The binder, a nanobody, covered a surface of the UspA domain protein from Halorhodospira built from helical segments and neighbouring loops, where hydrophobic side chains lay among polar and charged ones. All structures were predicted, and every binding outcome was computed from them rather than measured.

Target sequence: MSSIVVGMDGSTGAQRALNWAVNEAALRRCPVRAIYVIDRRYLDSDLGVLVAPAASELEAEARAILDRAVGAIGEVPEGVDLRKEVVHAERHGIVGTLLDQAGQDAELFVVGSRGHGGFAGLLLGSVSHQVLQHASCPVVVVPHGREG

Starting nanobody sequence: QVQLQESGGGLVQAGGSLRLSCAASGGTDNILVMGWFRQAPGKEREFVAASSVYLPKTYYADSVRGRFTISRDNAKNTVYLEMNSLKPEDTAVYYCAALAPVFGDDGDDTWKVFWGQGTQVTVSS

Modelled complex:
């Protein structure tokens, strides 16, 4: 079953994307994969190693971000299969990892127009631009400006 | 890509103070950390201080703790190093550094440290 993939970073932009994706999944009768990517490759730098949290803290924070985002969804339609996933960036960065997760087979790849990530994450705004340029599946950008 | 421009270096007597500035431009929306390193003649480049852009966290080398203060103005993408109680051993070229991703043509990214050209600080005894 093809899924809707949503990149998560803890921002309000990512939250809007997730909320949209859940409602769309109800219409399409497909699962939603809310994916947070941990990228530890910055630790290979003289500056990154100085500021890095422990690996266990990164995992716990990723799970907390996903839990808060799912908990903040207002009314989740009955029967929507919503999956929280933490994926580590190993061969690729955050964008490449999300693109690999979506592949050609994702029903939709949903992103916010702007984001502000937690620890060590890229801002989703830059991720959205890269996803639009490189995705092999349909992309939905959920705008930020509707609520002011 | 990120470009860094330092200013504020100069000659100062021991016990004096200087304030260094580093302005970032080009692709600054994804900078994770900004900071300062220094290199004295004949020595390896060493860490001085760093500030997380997104968290209220600062980091200092033991040799400067209590004497140097790093701060930032996120609206200007600028980091400052206030150096007090300067000693002759603080004499070095001070380099601004920023940690940010570089996006490749294939959409992949790599973390990179970007460096300024350096500003000379000389502390006379």
């Amino acid at each position: 079953m093809s899924s809707i993939v949503v990149g998560m970073d803890g921002s309000t932009g990512a939250q809007r994307a997730l909320n949209w994706a859940v409602n769309e999944a109800a219409l399409r009768r497909c699962p939603v994969r809310a994916i947070y990517v941990i990228d530890r490759r910055y630790l290979d730098s003289d500056l990154g190693v100085l500021v890095a949290p422990a690996a266990s803290e990164l995992e716990a924070e990723a799970r907390a971000i996903l839990d808060r985002a799912v908990g903040a969804i207002g009314e989740v339609p009955e029967g929507v299969d919503l999956r929280k996933e933490v994926v580590h960036a190993e061969r690729h960065g955050i964008v490449g990892t999300l693109l690999d997760q979506a592949g050609q087979d994702a029903e939709l790849f949903v992103v916010g127009s702007r984001g502000h990530g937690g620890f060590a994450g890229l801002l989703l705004g830059s991720v959205s631009h890269q996803v639009l340029q490189h995705a092999s599946c349909p992309v939905v950008v959920v705008p930020h400006g509707r609520e002011g | 890509q990120v470009q860094l421009q330092e200013s504020g270096g100069g000659l100062v007597q021991a016990g004096g103070s200087l304030r260094l500035s580093c302005a970032a431009s080009g692709g600054t929306d994804n900078i994770l950390v900004m900071g300062w390193f220094r290199q004295a003649p004949g020595k390896e480049r060493e860490f001085v201080a760093a500030s997380s852009v997104y968290l209220p966290k600062t980091y200092y080398a033991d040799s400067v703790r209590g004497r140097f203060t790093i701060s930032r103005d996120n609206a200007k993408n600028t980091v400052y190093l206030e150096m007090n109680s300067l000693k002759p051993e603080d004499t070095a070229v001070y380099y601004c550094a920023a940690l940010a991703p570089v996006f490749g043509d294939d959409g992949d990214d790599t973390w990179k440290v970007f460096w300024g050209q350096g500003t000379q600080v000389t502390v006379s005894s």

Numbering ran sequentially along each chain, without an antibody scheme. Residues belong to the binder unless marked as the target's. Each trial modified the working design, the best found up to that point, and was compared with it.

Trial 1 combined F103L+D108R+V113D in CDR3. F103 had packed on target L122, S126 and Q130, D108 had hydrogen-bonded to the target G93 backbone, and V113 had grazed target S45 and L47. Swapping these in gave a weaker predicted binder. The variant could not be placed reliably on the target, and the loss could not be assigned to one swap.

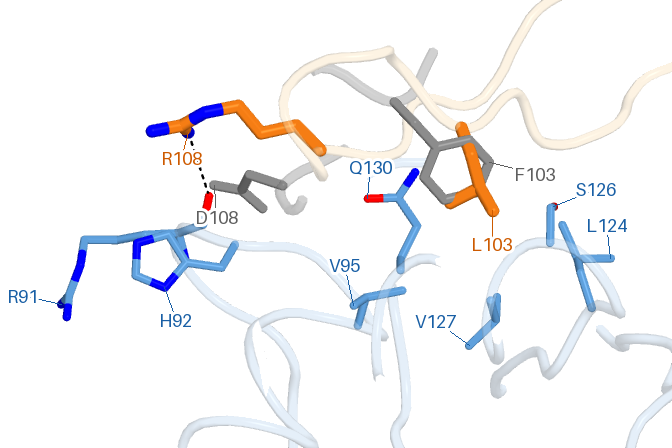
F103L and D108R near target H92, S126 and Q130, with old side chains in gray, new ones in orange and target residues in blue. These views use one predicted model apiece and draw its polar contacts as dashes; the discussion ignores those that don't recur across predictions.

Trial 2 tested F103L alone, replacing the ring that lay against target L122, S126 and Q130. Against the working design, it was predicted to bind more poorly. Its position was again uncertain. In this background, the smaller leucine may have covered the patch less well.

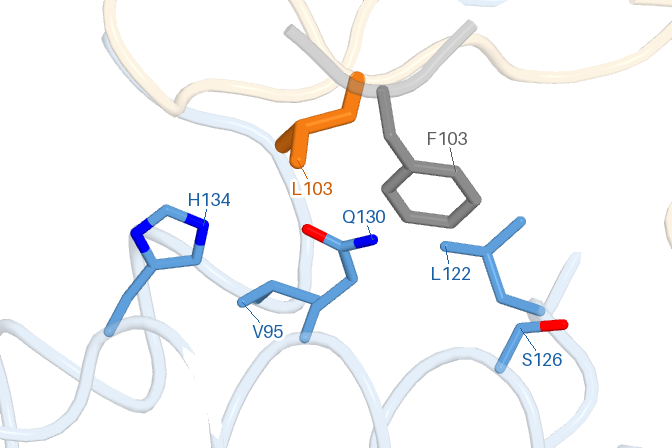
F103L laid onto the earlier design's pose, beside target L122, S126 and Q130.

Trial 3 joined G104K+D108R+V113D. G104 had only brushed target Q130, while D108 and V113 had their starting contacts. Incorporating the set left predicted affinity about the same, and it was not kept. The K104 backbone bonded to target Q130, R108 packed on target H92, and D113 bonded to target S45 and the D46 backbone. Repulsion between D113 and target D46 may have offset some gains.

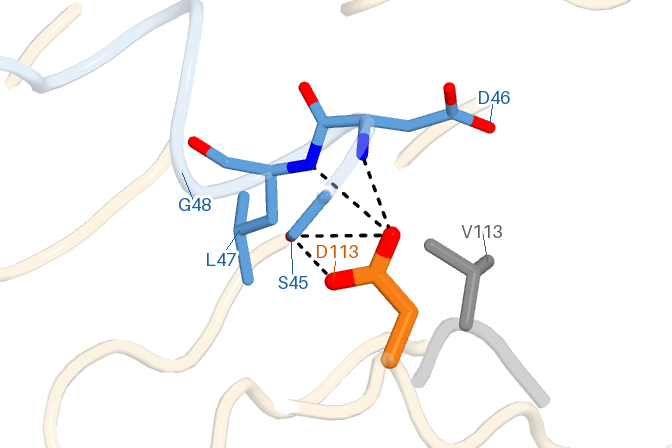
V113D beside target S45, D46 and L47.

Trial 4 made Y59A in CDR2, removing a ring that rested on target V51. The modelled interface became neither stronger nor weaker, and tyrosine stayed. A59 packed on target L50 instead, suggesting that the ring was dispensable.

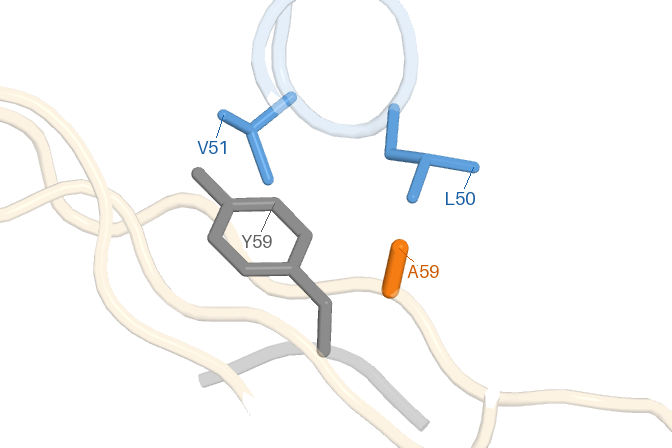
Y59A beside target L50 and V51.

Trial 5 introduced L32A+L99F+G107R. L32 in CDR1 had touched target Y42, L99 in CDR3 had touched target Y42 and L47, and the G107 backbone had bonded to target H134. The prediction flagged a possible affinity loss. No dependable arrangement emerged, leaving the cause unresolved.

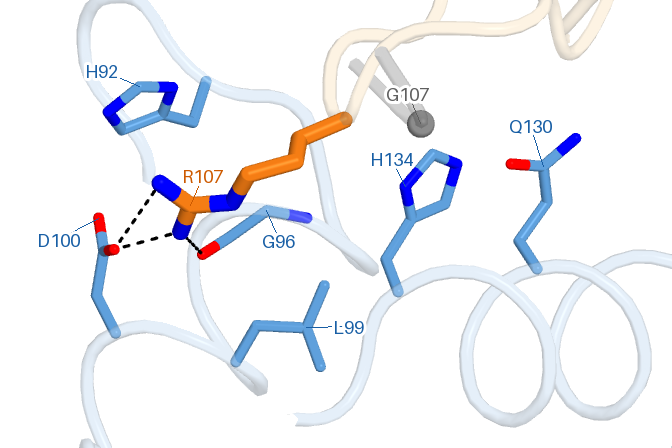
G107R near target G96, L99 and H134.

Trial 6 combined Y54D+G104K+V113D. Y54 in CDR2 had packed on target H116 and L123, whereas G104 and V113 had made only glancing contacts. Swapping these in gave a stronger predicted binder, which became the working design. D54 had no stable partner, and K104 merely brushed target Q130. D113 bonded to target S45 and the D46 backbone, as valine's side chain could not. D105 gained a backbone bond to target H134, and D109 engaged target V95 but lost its salt bridge to target R41. The new hydrogen bonds may have helped, although similar ones had brought no gain in trial 3.

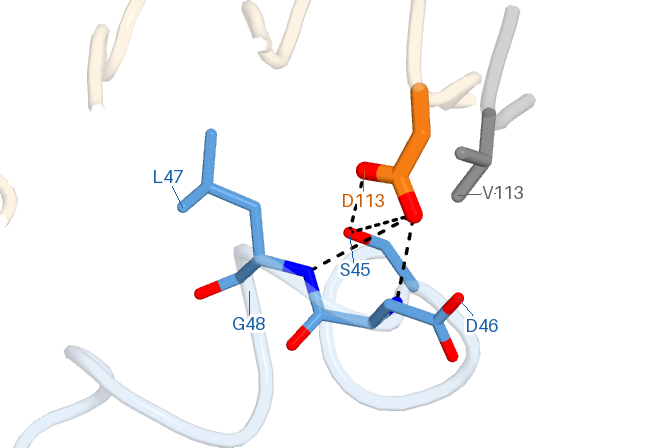
V113D with target S45, D46, L47 and G48.

Trial 7 paired L99R+D113Y. L99 had packed on target L47, and D113 had bonded to target S45 and D46. The pair was predicted to leave a far poorer binder than the working design. The complex was too uncertain to read. Placing a charge beside a leucine and removing the aspartate's bonds were both plausible causes.

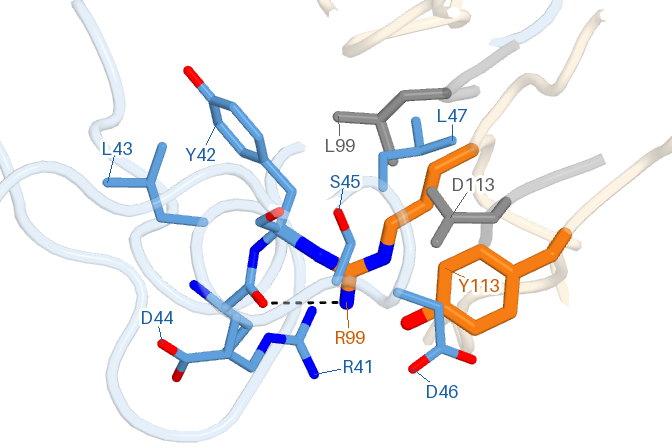
D113Y and L99R near target Y42, S45, D46 and L47.

Trial 8 brought together P101L+F103L+D108R. By then P101 had no persistent contact, F103 lay on target V95, S126, V127 and Q130, and D108 engaged target H92 and G93. Incorporating the swaps boosted predicted affinity, and all were carried forward. L101 grazed target V95, L103 packed on target S126, V127 and Q130, and R108 lay against target H92. D109 added a backbone bond with target H92 and packing on target I94, suggesting a better seated CDR3. Because F103L alone had hurt the starting design, its effect apparently depended on its surroundings.

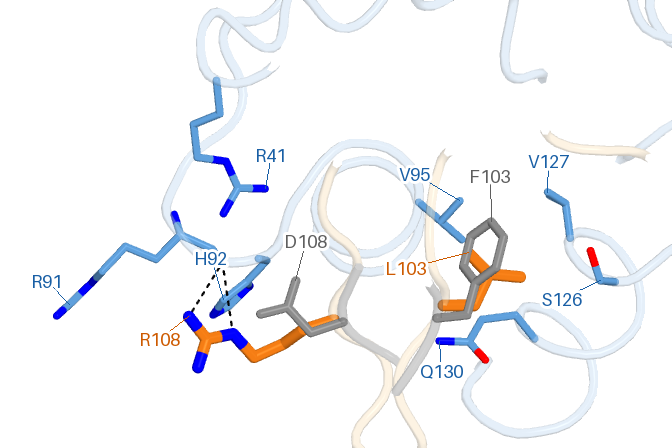
F103L and D108R near target H92, S126, V127 and Q130.

Trial 9 made D29Q+D109M. D29 in CDR1 had bonded to target S126 and touched target R114, while the D109 side chain had bonded to the backbone of target I94, V95 and G96. Under these swaps, the modelled interface became much weaker. No trustworthy pose was found. An aspartate suits the exposed backbone amides at the start of a helix, and methionine probably could not substitute, though D29Q may also have contributed.

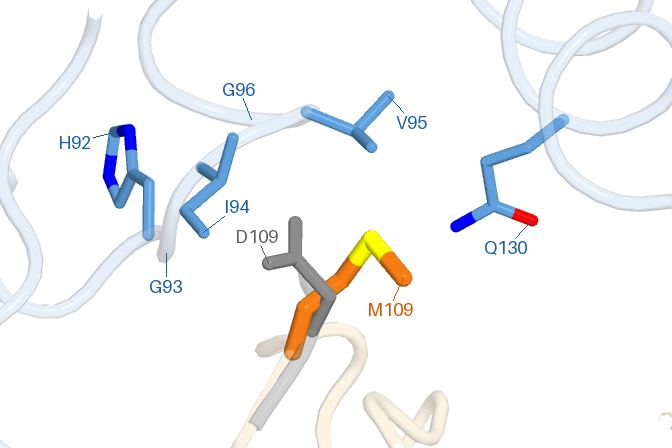
D109M laid onto the earlier design's pose, beside target I94, V95 and G96.

Trial 10 combined A97N+G107I+D113P in CDR3. A97 had touched target L47, the G107 backbone had bonded to target H134, and D113 had held target S45 and D46. The prediction flagged a large affinity loss. N97 still touched target L47 and I107 packed on target G96, L99 and H134, but P113 made no lasting contact, and D29 let go of target S126. The added packing apparently did not compensate for lost hydrogen bonds and a polar group beside target L47.

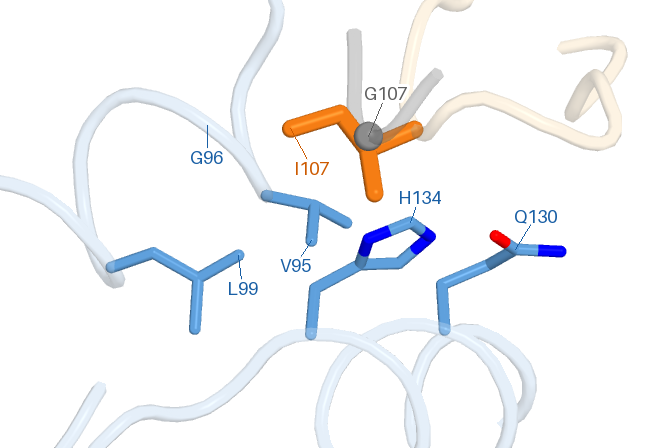
G107I beside target G96, L99 and H134.

Trial 11 tested L32H, at a position that no longer touched the target consistently. Swapping it in gave an about equally good predicted binder, and it was set aside. Histidine likewise found no partner, consistent with the neutral result.

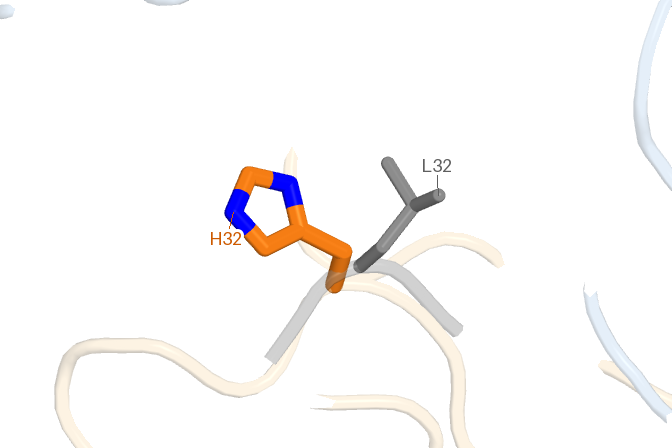
L32H, with no target residue close enough to be drawn.

Trial 12 joined D54N+L99P+L101V. D54 had lacked a stable contact, L99 had packed on target S45 and L47, and L101 had grazed target V95. Against the working design, the variant was predicted to bind far more poorly. Its placement was unreliable. Proline may have distorted the base of CDR3, but that swap was not isolated.

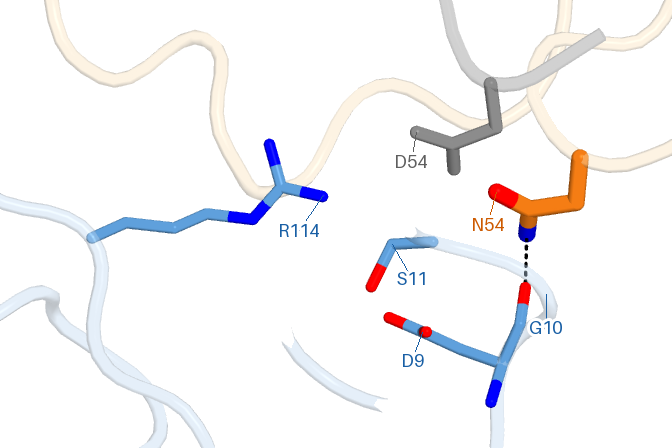
D54N near target D9, S11 and R114.

Trial 13 paired Y59W+L99W, at positions resting on target V51 and on target S45 and L47, respectively. Incorporating both did not appreciably alter predicted affinity, and neither was kept. W59 stayed on target V51, while W99 spread over target Y42, L47, G48 and V51 and bonded to target S45. D29 lost its bonds to target S126, perhaps cancelling the benefit of broader packing.

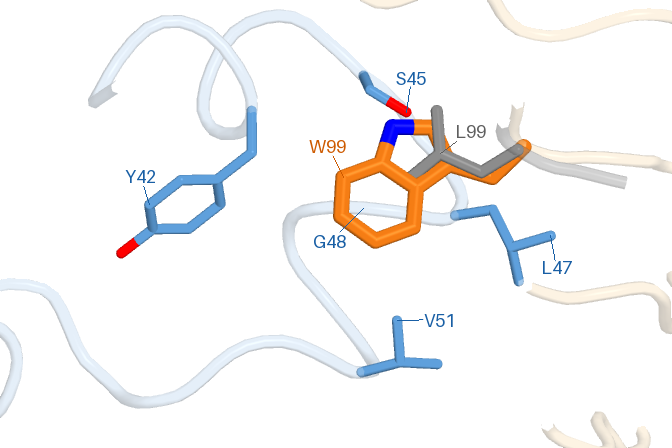
L99W among target Y42, S45, L47 and V51.

Trial 14 made N30L in CDR1, replacing a hydrogen-bond partner of target S126. The modelled interface was essentially unchanged, and asparagine stayed. L30 packed on the same serine, so the bond appeared replaceable.

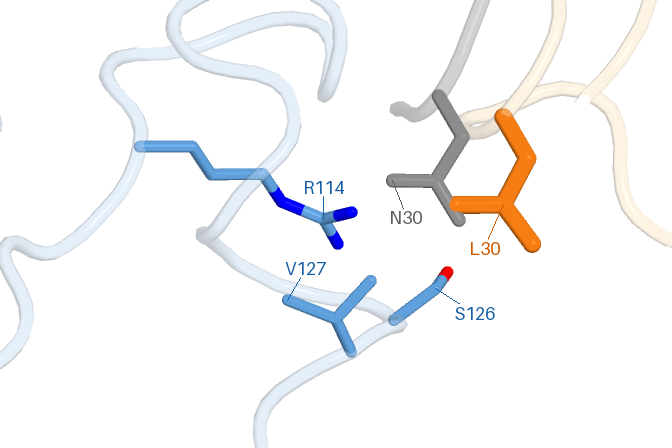
N30L near target R114, S126 and V127.

Trial 15 combined L32H+L55G, in CDR1 and CDR2, where neither leucine had a steady target contact. The prediction flagged a possible affinity gain, and both swaps entered the working design. Neither new residue engaged the target, so contacts did not explain the result. Since L32H alone had been neutral, the gain pointed to L55G or the pairing, perhaps through greater backbone freedom in CDR2.

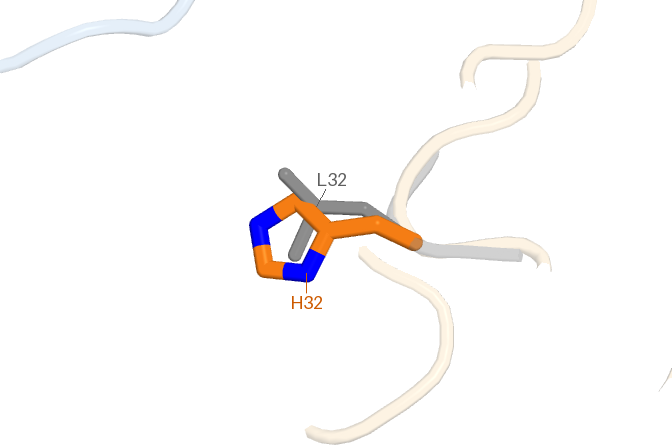
L32H, shown without target residues because none lies close enough.

Trial 16 paired D29R+L101A. D29 had bonded to the side chain and backbone of target S126, and L101 had brushed target V95. Swapping these in gave a much weaker predicted binder. R29 lay on target G121 instead, and A101 lost contact. N30 released target S126, L103 left target V127, and D109 lost its backbone bond with target H92, suggesting that the disturbance spread across both loops.

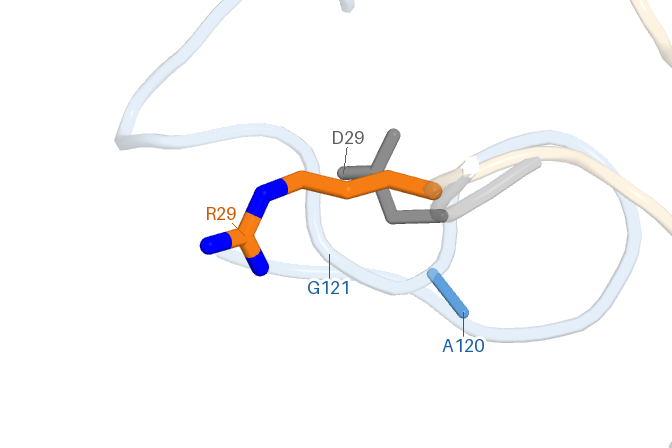
D29R near target A120 and G121, with the old binder laid onto the new pose.

Trial 17 introduced L99S+K104S+D106H. L99 had packed on target S45 and L47, the K104 backbone had bonded to target Q130, and D106 had grazed target H134. The set was predicted to leave a far poorer binder than the working design. S104 and H106 preserved the old contacts, while S99 bonded to target S45 but no longer covered target L47. A97, R108 and D109 also lost packing. Reduced hydrophobic contact was a likely cause, which a restored salt bridge between D109 and target R41 did not make up for.

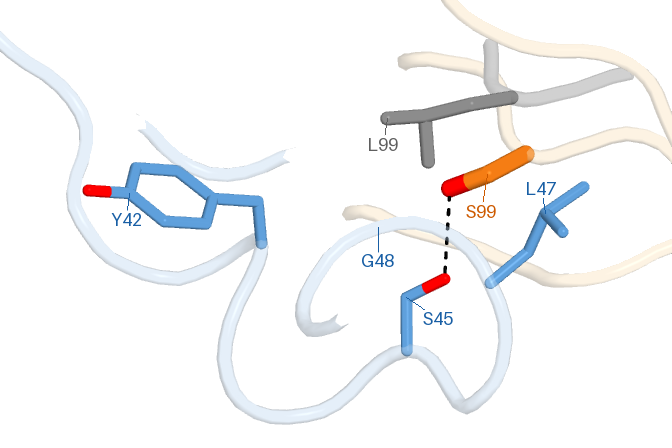
L99S beside target Y42, S45 and L47.

Trial 18 tested S52P in CDR2, where serine had made no sustained contact. Incorporating it raised predicted affinity, and it was retained. P52 packed on target V51, and T110 gained a hydrogen bond to target R41. The nonpolar ring probably suited the valine and may also have stiffened the loop.

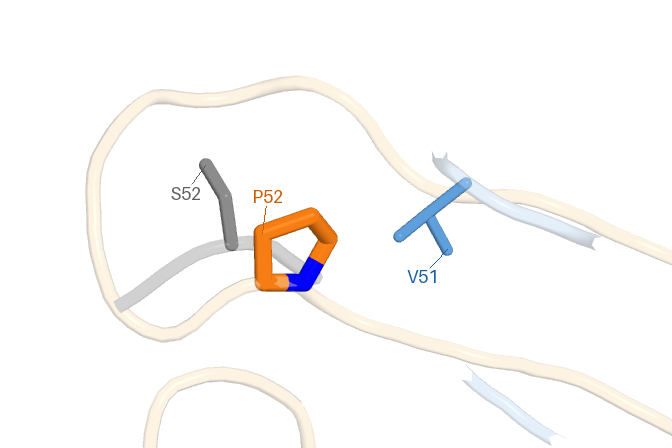
S52P beside target V51.

The design from trial 18 was the best overall. It carried L32H+S52P+Y54D+L55G+P101L+F103L+G104K+D108R+V113D and was predicted to bind far better than the start, with a confidently modelled interface in which H32 and D54 both touched target H116.

Final nanobody sequence: QVQLQESGGGLVQAGGSLRLSCAASGGTDNIHVMGWFRQAPGKEREFVAASPVDGPKTYYADSVRGRFTISRDNAKNTVYLEMNSLKPEDTAVYYCAALALVLKDDGRDTWKDFWGQGTQVTVSS

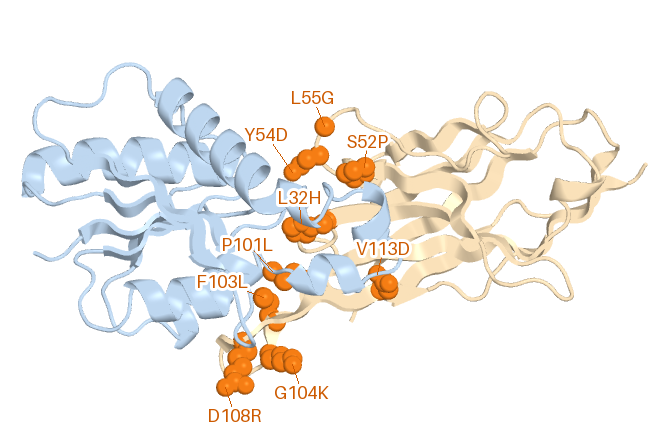
The whole final complex, with the target in pale blue, the binder in pale orange and side chains that differ from the start as orange spheres.

Overall, the predictions favored nonpolar cover for target Y42, L47, L50 and V51, supplied by V33, F37, F47, P52, A97 and L99. They favored aspartate at 109 against the backbone of target I94 to G96, with W111 packing alongside, and aspartate at 113 beside target S45 despite the nearby negative charge. On the helix bearing target S126, Q130 and H134, the preferred design used a hydrophobic residue at 103, backbone bonds from 104 and 105, and aspartate at 29, although that residue's bonds were sometimes lost without penalty. Positions 30 and 59 were tolerant, and position 99 accepted tryptophan.

The predictions disfavored variants with arginine, serine or proline at 99, bulk at 107, or replacements for D29, D109 or D113. Each of those swaps came with others, so the warnings were less certain than the isolated benefit of proline at 52.